# Fitting a nanobody to Slip_0824

How does a binder grip a patch where charged side chains, backbone groups and hydrophobic residues lie together? The site on the UPF0235 protein Slip_0824 from Syntrophothermus spans helices, a strand and loops, and any polar group covered there needs a partner to replace water.

Target sequence: MNIQETERGIRFEVRVLPRASKNEVIGEVEGAVKIKLTAAPLEGEANQALISFLAKISGVARKNVTIIKGETSRHKLVEITGIDKTEFLKRTGLPG

Starting nanobody: EVQLVESGGGLVQAGGSLRLSCVASGIISSTSAMAWYRQPPGNERDWVATISPRRTNYADSVKGRFTVSRDNAKNTLYLQMNSLEPEDTATYYCWDLSDAIWGQGTLVTVSS

Structure prediction before any mutation:
Amino acid sequence: MNIQETERGIRFEVRVLPRASKNEVIGEVEGAVKIKLTAAPLEGEANQALISFLAKISGVARKNVTIIKGETSRHKLVEITGIDKTEFLKRTGLPG
Amino acid sequence: EVQLVESGGGLVQAGGSLRLSCVASGIISSTSAMAWYRQPPGNERDWVATISPRRTNYADSVKGRFTVSRDNAKNTLYLQMNSLEPEDTATYYCWDLSDAIWGQGTLVTVSS
Repeated sequence: MNIQETERGIRFEVRVLPRASKNEVIGEVEGAVKIKLTAAPLEGEANQALISFLAKISGVARKNVTIIKGETSRHKLVEITGIDKTEFLKRTGLPG
Repeated sequence: EVQLVESGGGLVQAGGSLRLSCVASGIISSTSAMAWYRQPPGNERDWVATISPRRTNYADSVKGRFTVSRDNAKNTLYLQMNSLEPEDTATYYCWDLSDAIWGQGTLVTVSS
């Protein structure tokens, strides 16, 4: 996993798979977290769903989750504050 | 829509054991991770354990005492809790790492 630790949390790339039946974490690809979304990744509702979803997984407030880059792209850079890399990997079952 | 229903909670003496169940009312992919969380009285919900096809992970506070397992044919997630301590008192929730809302949970009370 290509998870970058920052002073306040973590940053990592997300690869979005659209047109799913539900939002869910399904694994990793080339160091990025692979996430299914029900909506297309180009719309604000999809971004808000992703933010809420990652906040729920991480146990942080929604304001702690930010899409740094790629708001209109399937390839997004996300930052989550208030959790470290080890804890995130444990909660998601993703490879280290 | 998938609904997750927790059961098996109750009152138990310290040092005792309980087995919690989480039954899904819909189809859950066998490749998806599932998790247990707990909310102690007056506190925030905390992560307990996650099981995925390749990995099973536990919070440090329960490691060695709790075991998570999964029966995909029955759409059921289990949490075996041994050597229970008063600090394990909480409402326990399961979750399929999706956008599903939290269920009602199942209360575990560990008395000293």

Each design is made from the current lead, initially the starting nanobody, and compared with it. All structures and effects on binding are computed, not measured. Residues are numbered sequentially along each chain, not by an antibody scheme.

1. S32Q lengthens a CDR1 serine that hydrogen-bonds to target E24. In the prediction, the change seems to do little. Q32 only grazes E24, which suggests that the serine's bond is dispensable. The substitution is not kept.

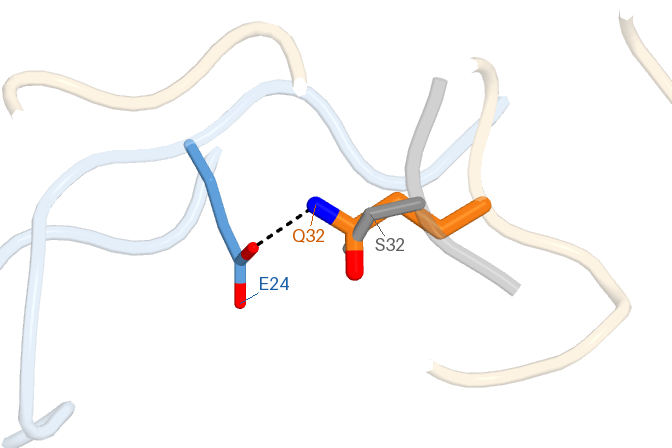
S32Q beside target E24, with the old side chain gray, the new one orange and the target residue blue. Throughout, dashed lines are the polar contacts of just the one model drawn; the text counts only contacts that most of the models share.

2. S29N alters a CDR1 serine with no steady target contact, and S52R a CDR2 serine that brushes target G93. Predicted affinity is roughly maintained, so the lead stands. N29 remains unengaged, while R52 rests against G93 and hydrogen-bonds to the target backbone at T92 and G93. Binder R55 also bonds to the G93 backbone. The contacts do not explain why no gain follows.

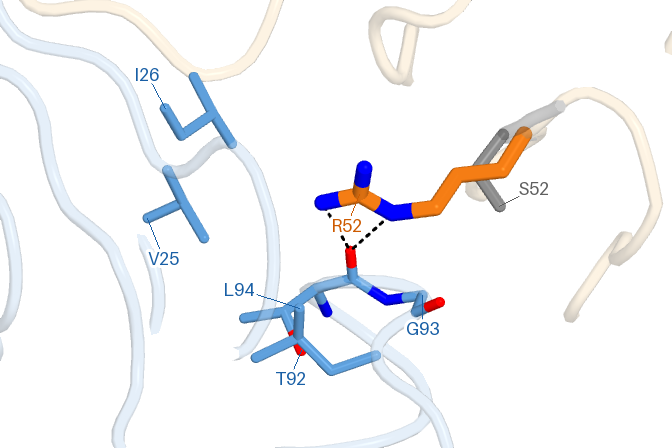
S52R with target V25, I26, T92, G93 and L94.

3. R55Y replaces a CDR2 arginine that skims the target's tail, G93 to G96. Relative to the current lead, it makes the modelled interaction neither clearly stronger nor weaker. Y55 lies against target P95, and binder S52 gains a hydrogen bond to the G93 backbone. Aromatic rings suit proline, but apparently add little here, and the arginine stays.

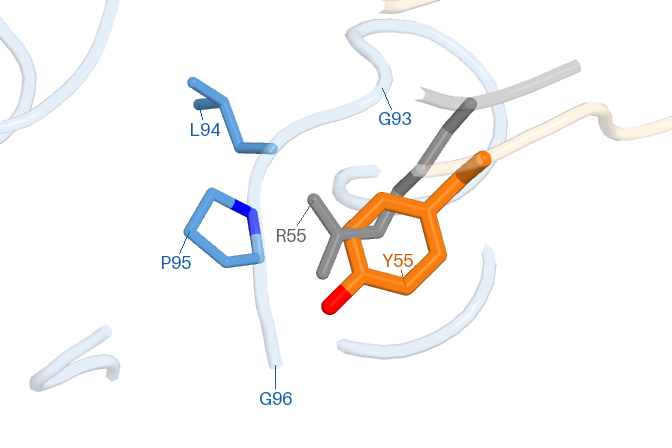
R55Y with target G93, L94, P95 and G96.

4. R55W changes the same arginine, while Y58W enlarges a CDR2 tyrosine in light contact with target K90. This variant's predicted engagement with the target fades. No reliable binding geometry emerges, and the pair is dropped. A bulky indole may fit poorly at either position.

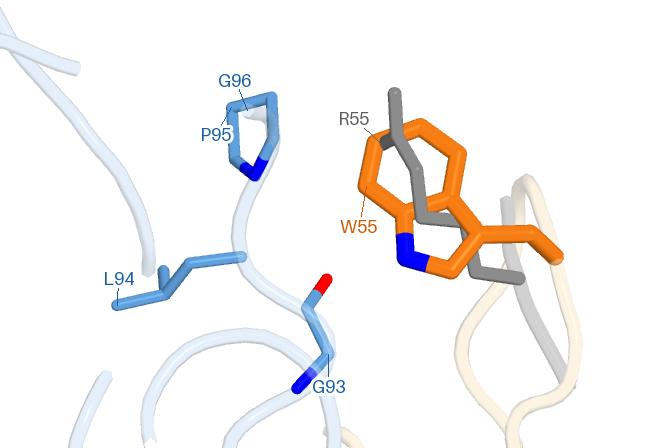
R55W with target G93, L94, P95 and G96.

5. L97G and S98T alter neighbors in CDR3. Both original residues lightly touch target N23, E24 and F53; the leucine also reaches V25 and R91, and the serine K22 and K56. In predicted binding, the pair makes the nanobody far inferior to the current lead. Its placement becomes uncertain. Glycine removes a hydrophobic side chain and may loosen the loop, though threonine's branching could also contribute.

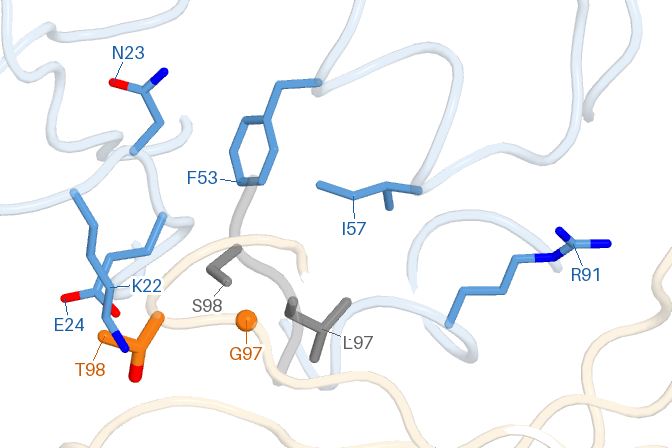
L97G and S98T laid onto the lead's pose, with target K22, N23, E24, F53, I57 and R91.

6. W95Q replaces a CDR3 tryptophan lying against target K56 and I57. D99V replaces a CDR3 aspartate that sits against target N23 and hydrogen-bonds to it, including backbone to backbone. Together they are expected to weaken binding greatly. The complex has no dependable arrangement, perhaps through loss of the aromatic surface, the polar side chain or both.

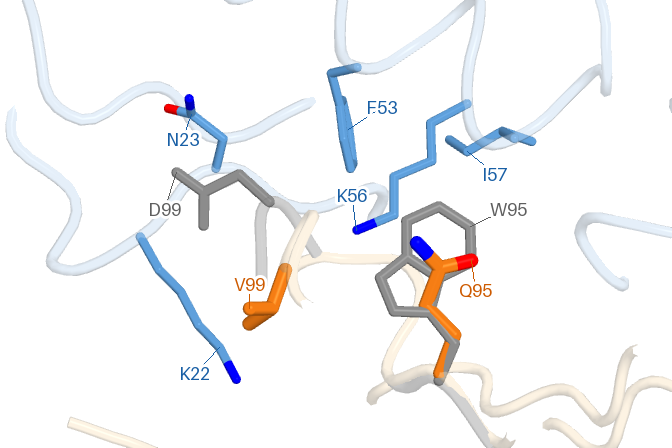
W95Q and D99V laid onto the lead's pose, with target K22, N23, F53, K56 and I57.

7. L97F changes only the CDR3 leucine, whose light contacts include target V25, F53 and R91. The change seems to hurt predicted binding badly, leaving the nanobody without a convincing position. Phenylalanine is also hydrophobic, so leucine's size and shape probably matter more than its faint contacts suggest.

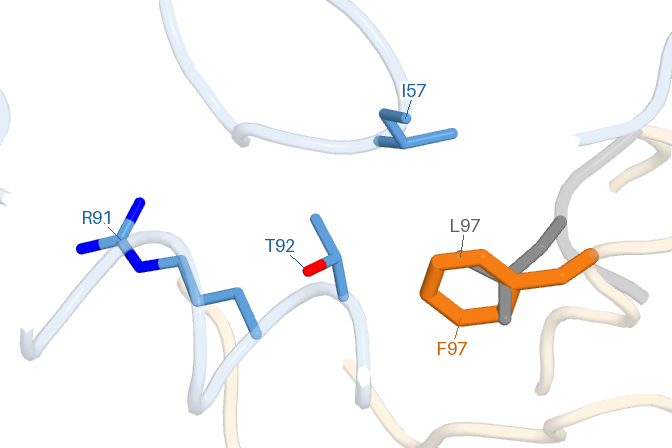
L97F with target I57, R91 and T92.

8. Y58A trims the CDR2 tyrosine near target K90, and L97V shortens the leucine that grazes target V25 and R91. Computed affinity decreases sharply, and no trustworthy pose is found. Valine may be too short, consistent with a need for leucine's shape, but the loss of the tyrosine cannot be excluded as a cause.

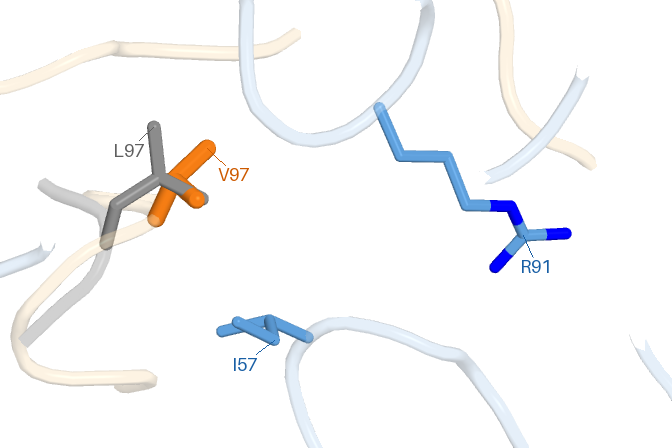
L97V with target I57 and R91.

9. I101R puts a positive charge in place of a CDR3 isoleucine that just reaches target K56. It makes the modelled interaction weaker, so the starting nanobody remains the lead. The binding geometry is unresolved, although repulsion from the lysine is a plausible reason.

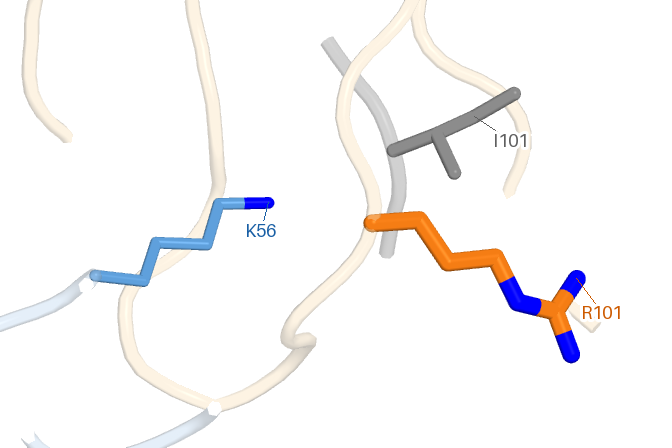
I101R beside target K56.

10. N57G removes a CDR2 side chain that leans on target K90 and hydrogen-bonds to its backbone. D99T replaces the aspartate bonded to target N23. The variant's predicted engagement intensifies, and it becomes the current lead. The pose shifts: G57 has no steady contact, and T99 makes a backbone hydrogen bond to target K56. Binder S29 and T31 now hydrogen-bond to target E24, and framework Y37 to target E87, while binder W47 and T50 let go of target R91. Pairing hydroxyls with glutamates may explain the gain, but neither substitution can be credited alone.

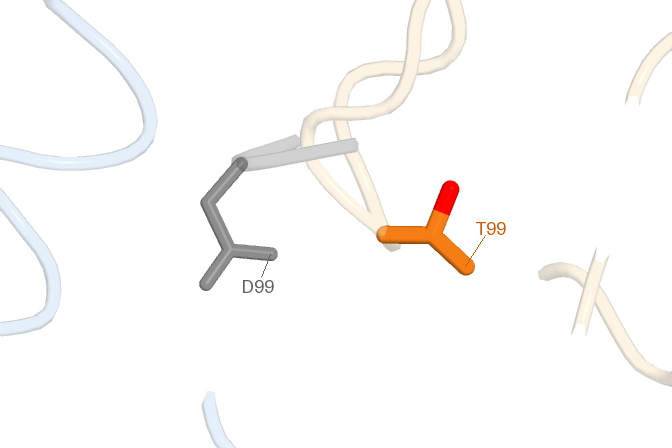
D99T with the old binder laid onto the new pose, and no target residue close enough to be drawn.

11. S29N is tried alone, now that this serine hydrogen-bonds to target E24. In computed binding, it leaves the nanobody far inferior to the current lead, with no well-defined pose. The longer amide probably cannot reproduce the hydroxyl's bond. That would fit its tolerance in design 2, where position 29 had no partner.

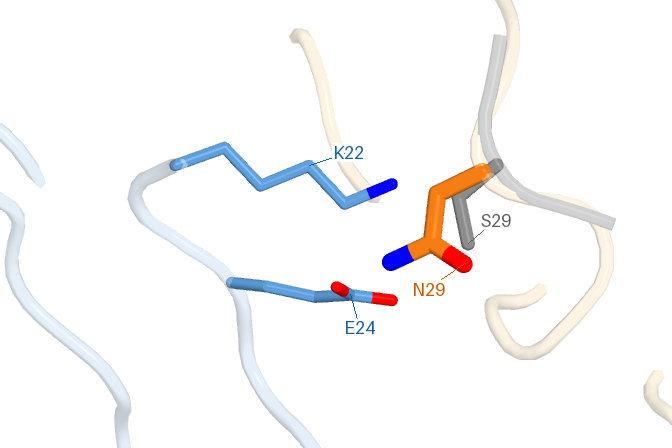
S29N laid onto the lead's pose, with target K22 and E24.

12. T31D replaces the CDR1 threonine bonded to target E24, and T99D restores aspartate where threonine makes a backbone bond to target K56. The pair is expected to weaken binding. The pose shifts, restoring D99's contacts with target N23 and those of binder W47 and T50 with target R91. D31 is unengaged, binder S29 loses E24, and binder Y37 loses target E87. Either repulsion between D31 and E24 or D99's attraction to N23 could favor the earlier arrangement.

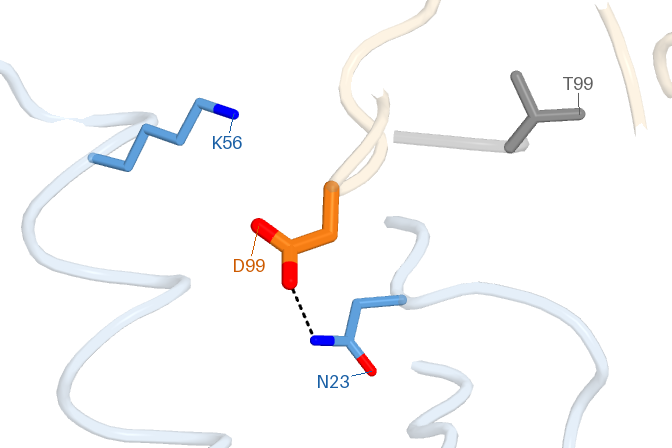
T99D with the old binder laid onto the new pose, showing target N23 and K56.

13. S29L exchanges the hydroxyl bonded to target E24 for a larger hydrophobic group. The change seems to do great harm to predicted binding, and the nanobody cannot be placed reliably. Leucine's side chain offers the glutamate no hydrogen bond and may crowd it.

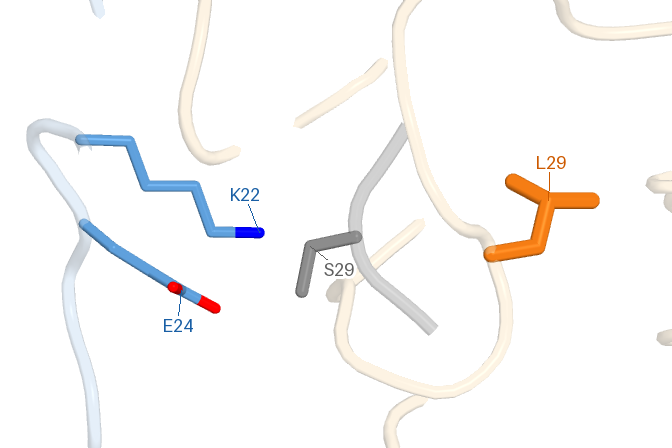
S29L laid onto the lead's pose, with target K22 and E24.

14. A33Q enlarges a CDR1 alanine in glancing contact with target R91, T92 and G93. Against the current lead, predicted affinity decreases steeply. No credible pose remains, possibly because glutamine has too little room beside the end of the target helix.

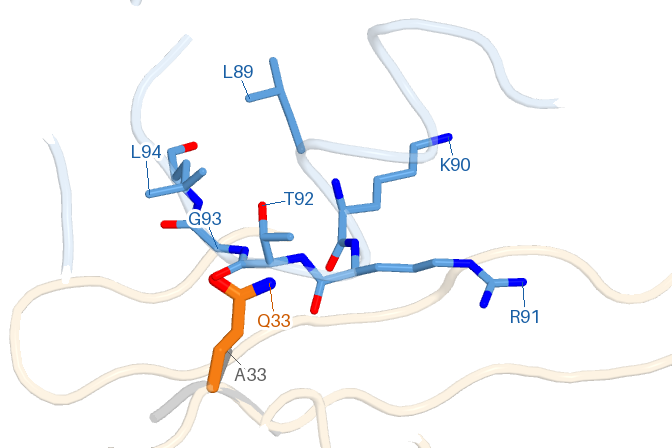
A33Q laid onto the lead's pose, with target residues L89 through L94.

15. S29A removes the hydroxyl bonded to target E24 without adding bulk. It makes the modelled interaction weaker, and the serine is kept. A29 only brushes target K22 and E24, although binder A33 and L97 gain packing against target T92 and V25, respectively. The loss is milder than with asparagine or leucine on this lead, suggesting that both the hydroxyl and small size matter.

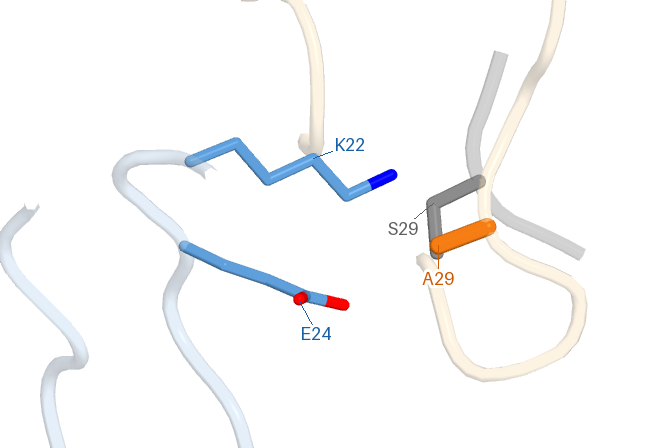
S29A with target K22 and E24.

16. S52R is tried alone, replacing the CDR2 serine that still grazes target G93. Predicted engagement with the target intensifies, and this design becomes the lead. R52 lies against G93 and hydrogen-bonds to the target backbone at V25 and T92. Binder S32 settles against target E24, while binder R55 loses its packing against G93. The shifted pose may let arginine bridge strand and helix, which it does not do in design 2, although that design also carries S29N.

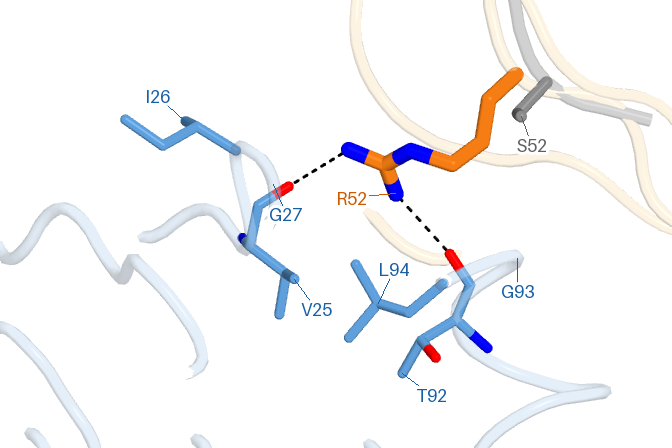
S52R with target V25, I26, G27, T92, G93 and L94.

The best design overall carries S52R, N57G and D99T. It is predicted to bind far better than the starting nanobody, with moderate confidence in the modelled interface.

Final sequence: EVQLVESGGGLVQAGGSLRLSCVASGIISSTSAMAWYRQPPGNERDWVATIRPRRTGYADSVKGRFTVSRDNAKNTLYLQMNSLEPEDTATYYCWDLSTAIWGQGTLVTVSS

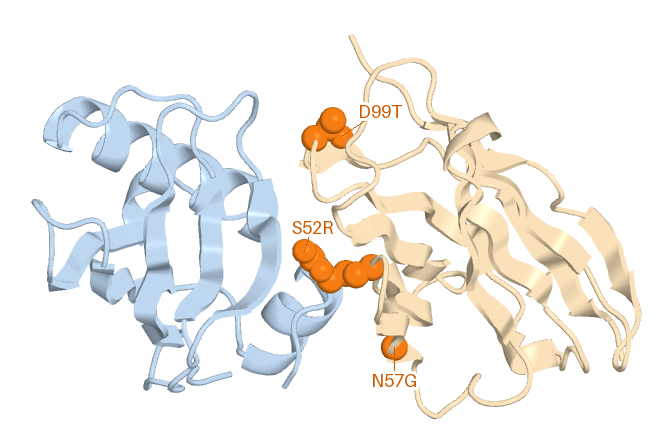
The final complex, with the target pale blue, the binder pale orange and the side chains that differ from the start as orange spheres.

For this target, the predictions favor hydroxyls facing its glutamates: binder S29 and T31 at E24, and binder Y37 at E87. They also favor a long hydrogen-bond donor, R52, reaching the target backbone at V25 and T92 in the pose that accompanies G57 and T99 together. CDR3 supplies the hydrophobic contact, with W95, L97 and A100 gathered around target I57, and L97 also meeting target V25 and T92.

The predictions argue for keeping serine at binder position 29, a small residue at 33 and leucine at 97, and against arginine at 101. On less direct evidence from paired substitutions, they also discourage aspartates at 31 and 99, tryptophans at 55 and 58, and giving up W95.